# Nanobody mutations against a shikimate kinase

The target is shikimate kinase from *Campylobacter iguaniorum*.

Target sequence: MSTQNIVLSGFMGSGKSTIAKALATNLDKFMLDCDYILEGFNAMKAKDMRAKFGDLAFKISQEKMFLFLKNSVKNSVIATGGNMHWLSLNELGVNFYLKTSFETIIDRLSKDKNELEKRPIFQDMQKACKLHVQTQDKFSQMADFTIVTDDKSIELVKDEILNLIKEKL

Starting nanobody, numbered sequentially along the chain: EVQLQASGGGLVQAGGSLRLSCAASRSNLRFYVPGWYRQAPGKQRELVASIGILDSTNYPDSVKGRFAISRDNAENTVYLQMNSLKPEDTAVYYCNTEYDDFNSFWGQGTQVTVSS

Predicted complex (target, then binder):
């Protein structure tokens, strides 16, 4: 238990990276952001990788990273990618699913135009909503804990997770 | 478009084993994320196994340790080995594969019945 990773999962725009940074600081642990790891591995942004080499190549790089994290990384806070629902994220450590309604995600993204532009899926809101619905069960099935983030501050979500770590782990 | 054909279902005693096969044609399965799902009467369809492009596997707790998914690239076929079967495993089993974020392709189901 003391060497297990703390894993944050959830749809794009659910706040995984922000919450992971706050948790890692509080727990005095390294924070690993899967999007940045992939960006380093592929030497380009995720949207450019998909556009240039297609979905298959991107999925292969995601699975390579997943196997590396599973086999080689301990005692860290891991922010997973919002489209990694097809991988067994609970094998990376204790998995906290940040459950965020689609409406809340859109509201958060509308306040930061740079975040919206980083994620091409949100250029088609109907597709984004469909994907959110389709992946919700997969994230939920892998969750050790589900944290609803709607109407909560970053600090409240962080504190809720920290309390669960103290009480249940 | 990939065509999937599932087979290997049947009647088996509790504690027994079955091996399901999902043969693919018109495309090469090794470039996809195939999976097995099951649906019992009155229940939602649920994932029981999937296998990634690099052979990482994913199982729900209800079947972990009892079911094993595998792939045979030479036969373009995905298998589900089901051991220690229980009456609650009774369902129609479907194979699928994902070919992009929004779409999957499904085979016809095969019935598995586990008697006590």
């Amino acid at each position: 238990m003391s060497t297990q990773n703390i894993v944050l999962s959830g749809f794009m725009g659910s706040g995984k990276s922000t919450i992971a940074k706050a948790l890692a600081t509080n727990l005095d642990k390294f924070m690993l952001d899967c999007d940045y790891i992939l960006e380093g591995f592929n030497a380009m942004k995720a949207k450019d990788m998909r556009a240039k080499f297609g979905d298959l190549a991107f999925k292969i790089s995601q699975e390579k990273m997943f196997l590396f994290l599973k086999n080689s990384v301990k005692n860290s806070v891991i922010a997973t990618g919002g489209n990694m629902h097809w991988l067994s994220l609970n094998e990376l450590g204790v998995n906290f699913y940040l459950k965020t309604s689609f409406e809340t995600i859109i509201d958060r993204l509308s306040k930061d135009k740079n975040e919206l532009e980083k994620r091409p899926i949100f250029q088609d809101m109907q597709k984004a909503c469909k994907l959110h619905v389709q992946t919700q069960d997969k994230f939920s099935q892998m969750a050790d804990f589900t944290i609803v983030t709607d109407d909560k501050s970053i600090e409240l979500v962080k504190d809720e997770i920290l309390n669960l770590i103290k009480e249940k782990l | 478009e990939v065509q999937l054909q599932a087979s290997g279902g049947g009647l088996v005693q509790a504690g027994g084993s079955l091996r399901l096969s999902c043969a693919a044609s018109r495309s090469n399965l090794r470039f996809y994320v195939p999976g097995w799902y099951r649906q019992a009467p009155g229940k939602q369809r649920e994932l029981v196994a999937s296998i990634g492009i690099l052979d990482s596997t994913n199982y729900p707790d209800s079947v972990k340790g009892r079911f094993a998914i595998s792939r045979d690239n030479a036969e373009n076929t995905v298998y589900l080995q089901m051991n220690s079967l229980k009456p609650e495993d009774t369902a129609v089993y479907y194979c699928n594969t994902e070919y992009d974020d929004f779409n999957s392709f499904w085979g016809q189901g095969t019935q598995v019945t586990v008697s006590s």

All structures and binding outcomes here are computed predictions, with no affinity measurements behind them.

## CDR2 and its surroundings

Candidate 1 changes the binder's serine 56 to isoleucine and phenylalanine 102 to tyrosine, and is predicted to bind more weakly than the starting template. Ser56 hydrogen bonds to target Glu63, while Phe102 rests against target Ile121, Lys127 and Leu131. The candidate has no reliable placement. Losing the serine hydroxyl or adding one beside nonpolar groups could each be costly.

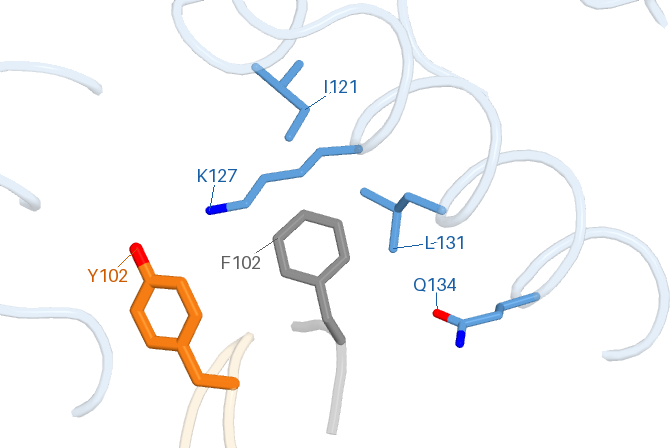
Phenylalanine 102 to tyrosine, overlaid on the template pose, with the old side chain gray, the new one orange and target Ile121, Lys127 and Leu131 blue. Only one of the repeated predictions is pictured each time, with dashes for its possible hydrogen bonds; the text counts only contacts that most of the models share.

Candidate 2, glycine 52 to tyrosine, is also predicted to bind more weakly. Gly52 just grazes target Glu63 and Trp86, and the mutant cannot be positioned with confidence. There is probably too little room for a ring, and the template stays.

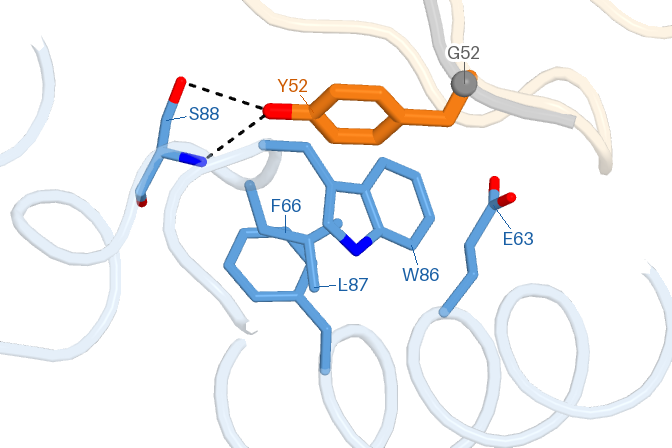
Glycine 52 to tyrosine, near target Glu63, Phe66 and Trp86.

Candidate 3 takes asparagine 58 to arginine and tyrosine 59 to arginine, and is predicted to bind more tightly. Asn58 met only target Ser88. Arg58 hydrogen bonds to the backbone of target His85 and lies against Trp86, Leu87, Ser88 and Met142. A long side chain tipped with hydrogen bond donors seems well suited to this loop. Position 59 gains a glancing touch on target Met142, and binder Phe102 picks up target Lys130. The contacts point toward Arg58, but neither mutation is tested alone. Both enter the template.

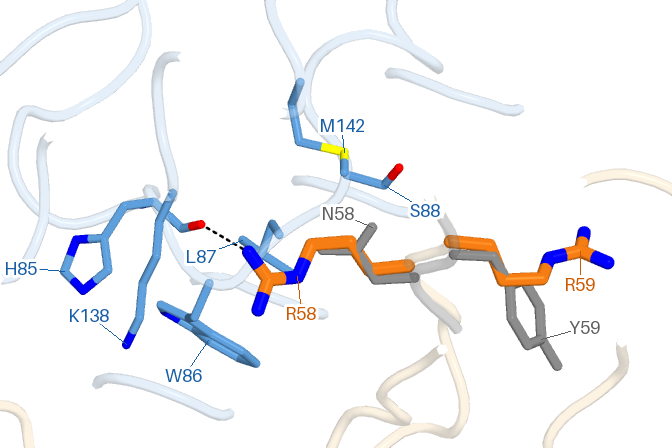
Asparagine 58 and tyrosine 59 to arginine, with target His85, Trp86, Ser88 and Met142.

## Across the three binding loops

Candidate 4 turns aspartate 100 to alanine, and the prediction is weaker binding. Asp100 has no lasting target contact in this template and the mutant's pose is uncertain, so contacts do not explain the loss.

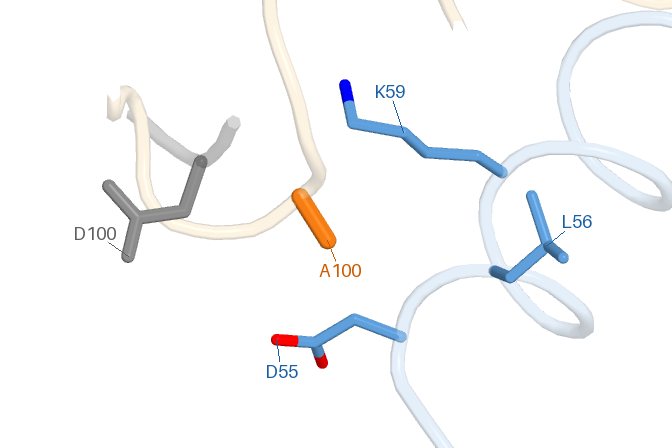
Aspartate 100 to alanine, beside target Asp55, Leu56 and Lys59.

Candidate 5 combines proline 34 to alanine, isoleucine 53 to leucine, arginine 59 to tyrosine and tyrosine 99 to arginine. It is predicted to bind much more weakly. Of the replaced residues, only Ile53 is firmly engaged, against target Leu56, Lys59 and Ile60, with a backbone hydrogen bond to Glu63. No dependable complex emerges, and the damage cannot be assigned to one mutation.

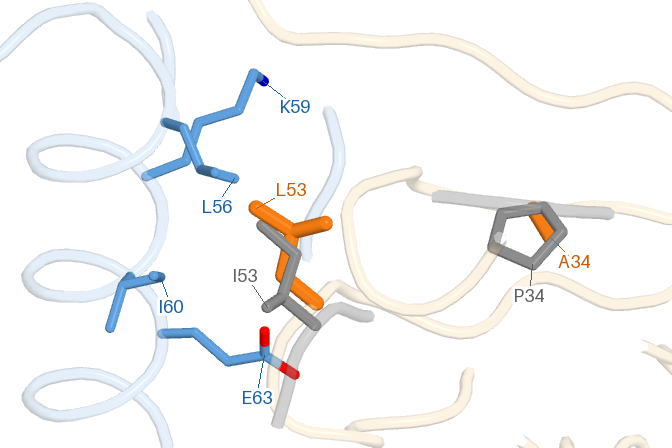
Isoleucine 53 to leucine and proline 34 to alanine, overlaid on the template pose with target Leu56, Lys59 and Ile60.

Candidate 6 changes serine 56 to asparagine, arginine 58 to lysine, arginine 59 to isoleucine and glutamate 98 to arginine. Much weaker binding is predicted, with no settled pose. The mutations put at risk Ser56's hydrogen bond to target Glu63, Arg58's to target His85, and Glu98's salt bridge with target Lys138. Reversing the charge beside that lysine plausibly adds repulsion.

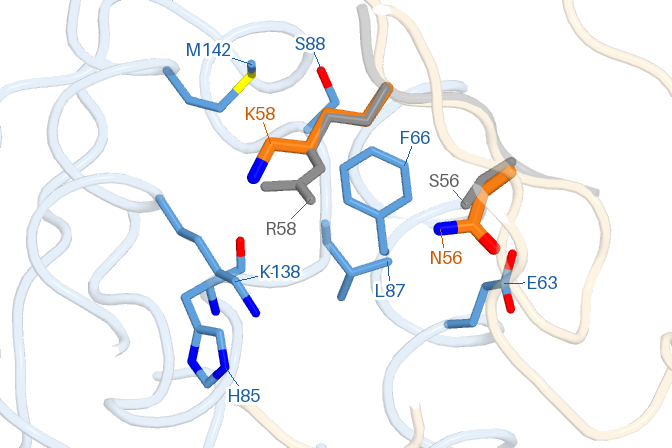
Arginine 58 to lysine and serine 56 to asparagine, overlaid on the template pose with target Glu63, Phe66 and His85.

With glycine 52 to lysine and isoleucine 53 to glutamate, candidate 7 is predicted to bind far more weakly. Its new contacts cannot be read reliably. Lysine may crowd the space by target Trp86, while glutamate would bring charge to the patch around target Leu56 and Ile60, close to the acidic Glu63. Candidate 3 remains the template.

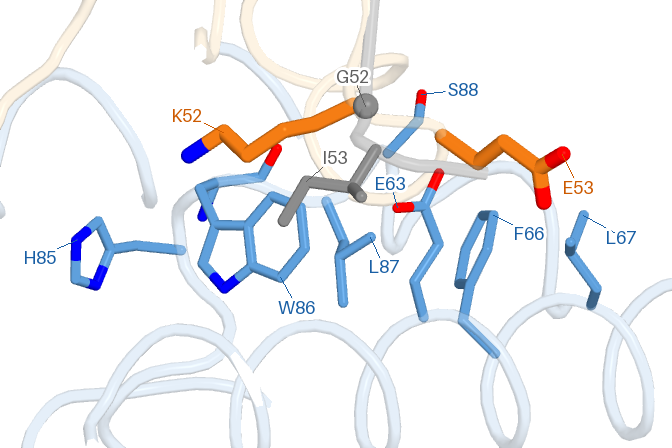
Isoleucine 53 to glutamate and glycine 52 to lysine, overlaid on the template pose with target Glu63, Phe66 and Trp86.

## CDR3 and the helix around target Lys138

Candidate 8, serine 104 to glutamate, is predicted to bind more tightly. Ser104 had no consistent partner, whereas Glu104 forms a salt bridge with target Lys138, which also pairs with binder Glu98. The longer reach and negative charge probably explain the gain, which comes despite Phe102 losing target Lys130. Glu104 joins the template.

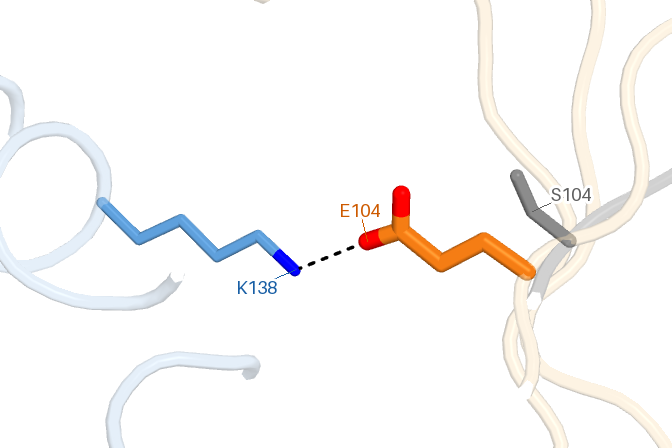
Serine 104 to glutamate, with target Lys138.

Candidate 9 pairs glycine 52 to alanine with aspartate 101 to asparagine, and is predicted to bind much more weakly. In the template, Gly52 skims target Glu63 and Trp86, and Asp101 leans on target Leu131. The candidate finds no convincing position. Even a methyl group may be too much at 52, though the lost negative charge could also matter.

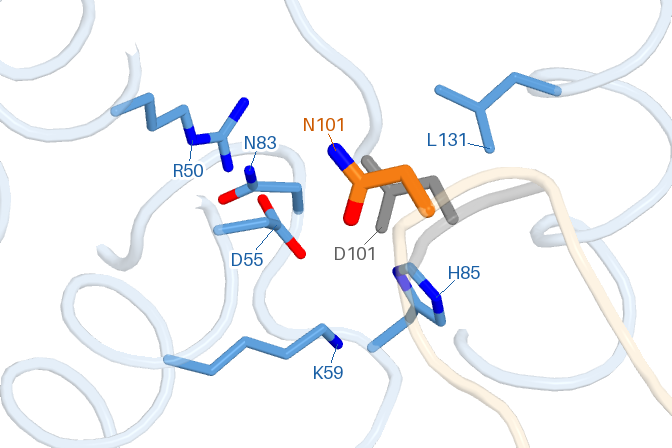
Aspartate 101 to asparagine, among target Arg50, Lys59 and Leu131.

## CDR2 between the target's helix and loop

Candidate 10 changes isoleucine 53 to tryptophan and leucine 54 to lysine. Its predicted binding is far weaker. The original pair covers a stretch of target helix, Ile53 over Leu56, Lys59 and Ile60, and Leu54 over Ile60, Glu63, Lys64 and Leu67. The new pose is unresolved, but tryptophan may be too bulky, and lysine would bring positive charge near target Lys64.

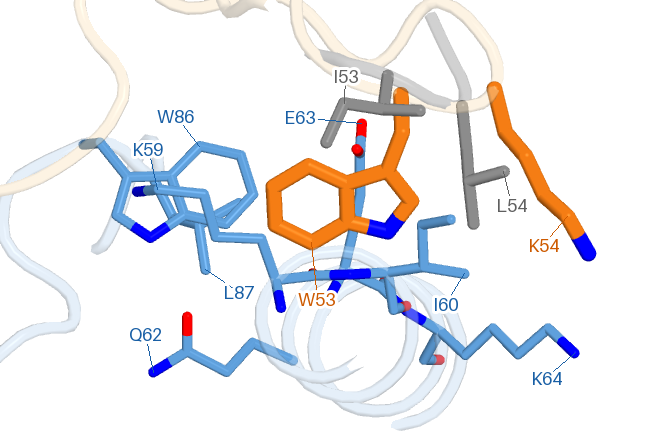
Isoleucine 53 to tryptophan and leucine 54 to lysine, overlaid on the template pose with target Ile60, Glu63 and Lys64.

Candidate 11, isoleucine 53 to leucine with arginine 59 to asparagine, is predicted to bind much more weakly. Leu53 keeps all of isoleucine's contacts, and Asn59 gives up only faint touches on target Ser88 and Met142. These small differences do not account for so large a drop.

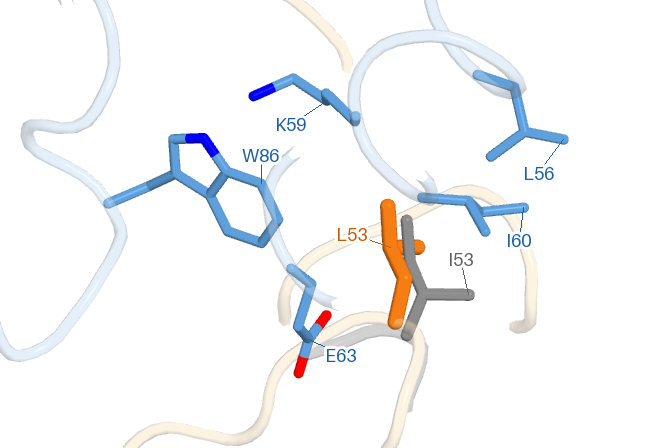
Isoleucine 53 to leucine, with target Leu56, Lys59, Ile60 and Glu63.

Candidate 12 carries just leucine 54 to asparagine and is predicted to bind far more weakly. Leucine's fit against target Ile60, Glu63, Lys64 and Leu67 gives way to an uncertain placement. A small polar amide is probably a poor match for this surface, where two hydrophobic residues lie beside the carbon stems of charged ones.

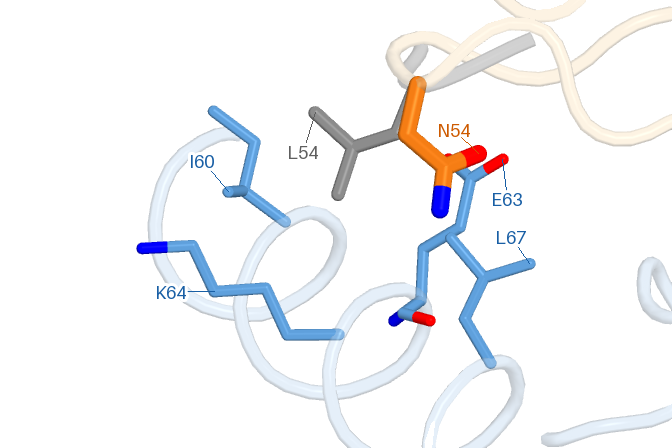
Leucine 54 to asparagine, overlaid on the template pose with target Ile60, Lys64 and Leu67.

Candidate 13 brings threonine 57 to proline, arginine 58 to lysine, arginine 59 to tyrosine and aspartate 101 to leucine. Much weaker binding is again predicted, without a trustworthy pose. Thr57 and Arg59 only brush the target, and Asp101 contacts target Leu131. Proline could distort the backbone, and lysine may not reproduce Arg58's hold on the target's His85 loop, but the effects cannot be separated. The template is still candidate 8.

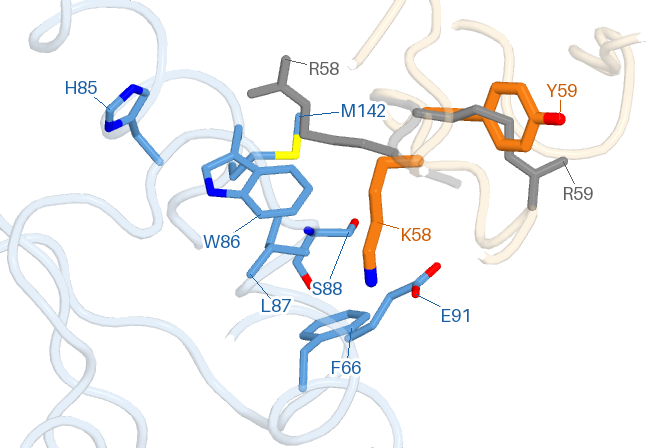
Arginine 58 to lysine and arginine 59 to tyrosine, overlaid on the template pose with target His85, Trp86, Ser88 and Met142.

## The patch around target Asp55 and Leu56

Candidate 14 changes phenylalanine 31 to leucine, isoleucine 53 to leucine, tyrosine 99 to glycine and aspartate 100 to alanine. It is predicted to bind more tightly. Leu31 makes less contact with target Leu56 than the ring did, Leu53 preserves the helix contacts, and Gly99 grazes target Lys59 where tyrosine had no regular partner. Asp100 by now rests on target Asp55; Ala100 contacts both Asp55 and Leu56, possibly relieving repulsion between two acids.

Elsewhere, binder Glu98 gains a salt bridge with target Lys59, plus a hydrogen bond and packing with His85. Binder Asp101 loses target Leu131, and Phe102 loses target Ile121 and Lys127. This suggests that CDR3 resettles, perhaps helped by glycine's flexibility. Alanine 100 alone was unfavorable in an earlier template, so its effect appears to depend on context. All four mutations enter the template, with none singled out.

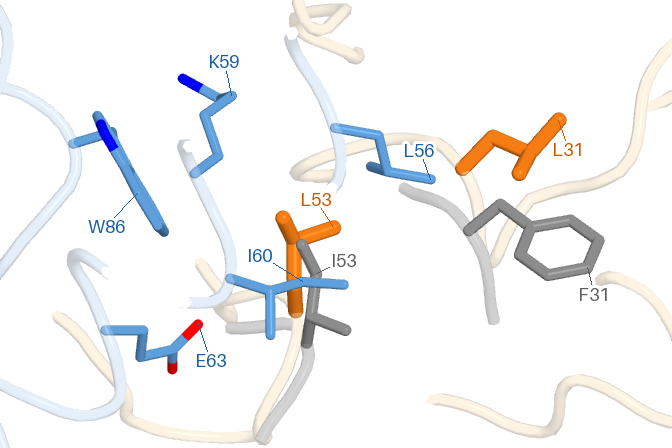
Isoleucine 53 to leucine and phenylalanine 31 to leucine, with target Leu56, Lys59 and Ile60.

Candidate 15, arginine 59 to tyrosine with alanine 100 to asparagine, is predicted to bind much more weakly and is set aside. Tyr59 brushes target Met142 just as arginine did, while Asn100 keeps only a slight touch on target Asp55 and Leu56. That looser fit may contribute. However, every candidate that replaces Arg59 fares much worse, so it may matter more than its contacts suggest, although it is never changed alone.

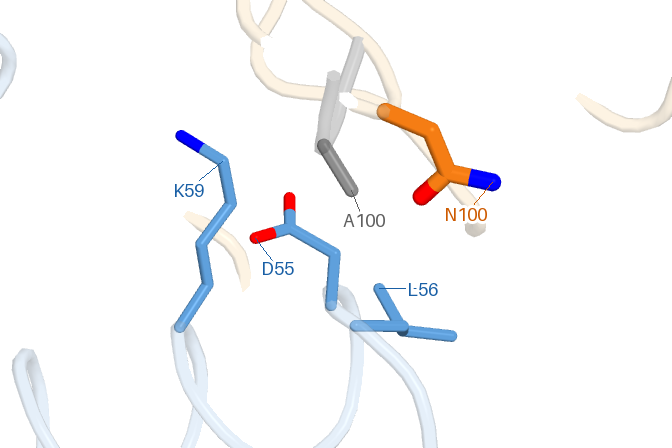
Alanine 100 to asparagine, beside target Asp55, Leu56 and Lys59.

## The whole interface

Candidate 14 is the best design overall and is predicted to bind much more tightly than the start, with moderate confidence in its modelled interface. Its new residues are Leu31, Leu53, Arg58, Arg59, Gly99, Ala100 and Glu104.

Final sequence: EVQLQASGGGLVQAGGSLRLSCAASRSNLRLYVPGWYRQAPGKQRELVASIGLLDSTRRPDSVKGRFAISRDNAENTVYLQMNSLKPEDTAVYYCNTEGADFNEFWGQGTQVTVSS

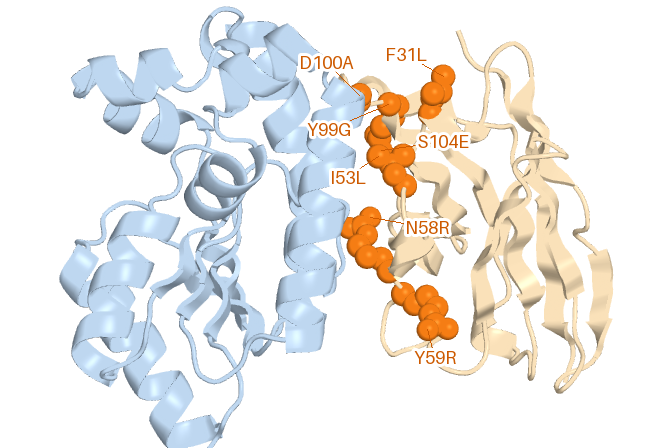
The final complex, with the target pale blue, the binder pale orange and side chains that differ from the start as orange spheres.

The predictions favor aliphatic side chains at binder positions 53 and 54, covering the target helix from Leu56 to Leu67, while their backbones and binder Ser56 hydrogen bond to target Glu63. At the target loop from His85 to Ser88, they favor arginine at binder position 58, accompanied by Arg59, with binder Val33 against target Trp86.

In CDR3, they favor glutamates at 98 and 104, both pairing with target Lys138 and the former also with Lys59. Binder Phe102 supplies a ring against target Asn83, His85 and Leu131. Small residues at 99 and 100 are favored as part of the combination with Leu31 and Leu53.

The predictions argue against adding a side chain at binder Gly52 or putting a polar residue at 54. On the less direct evidence of combined mutations, they also discourage bulk or charge at 53, a positive charge at 98, and replacing the arginine at 58 or 59.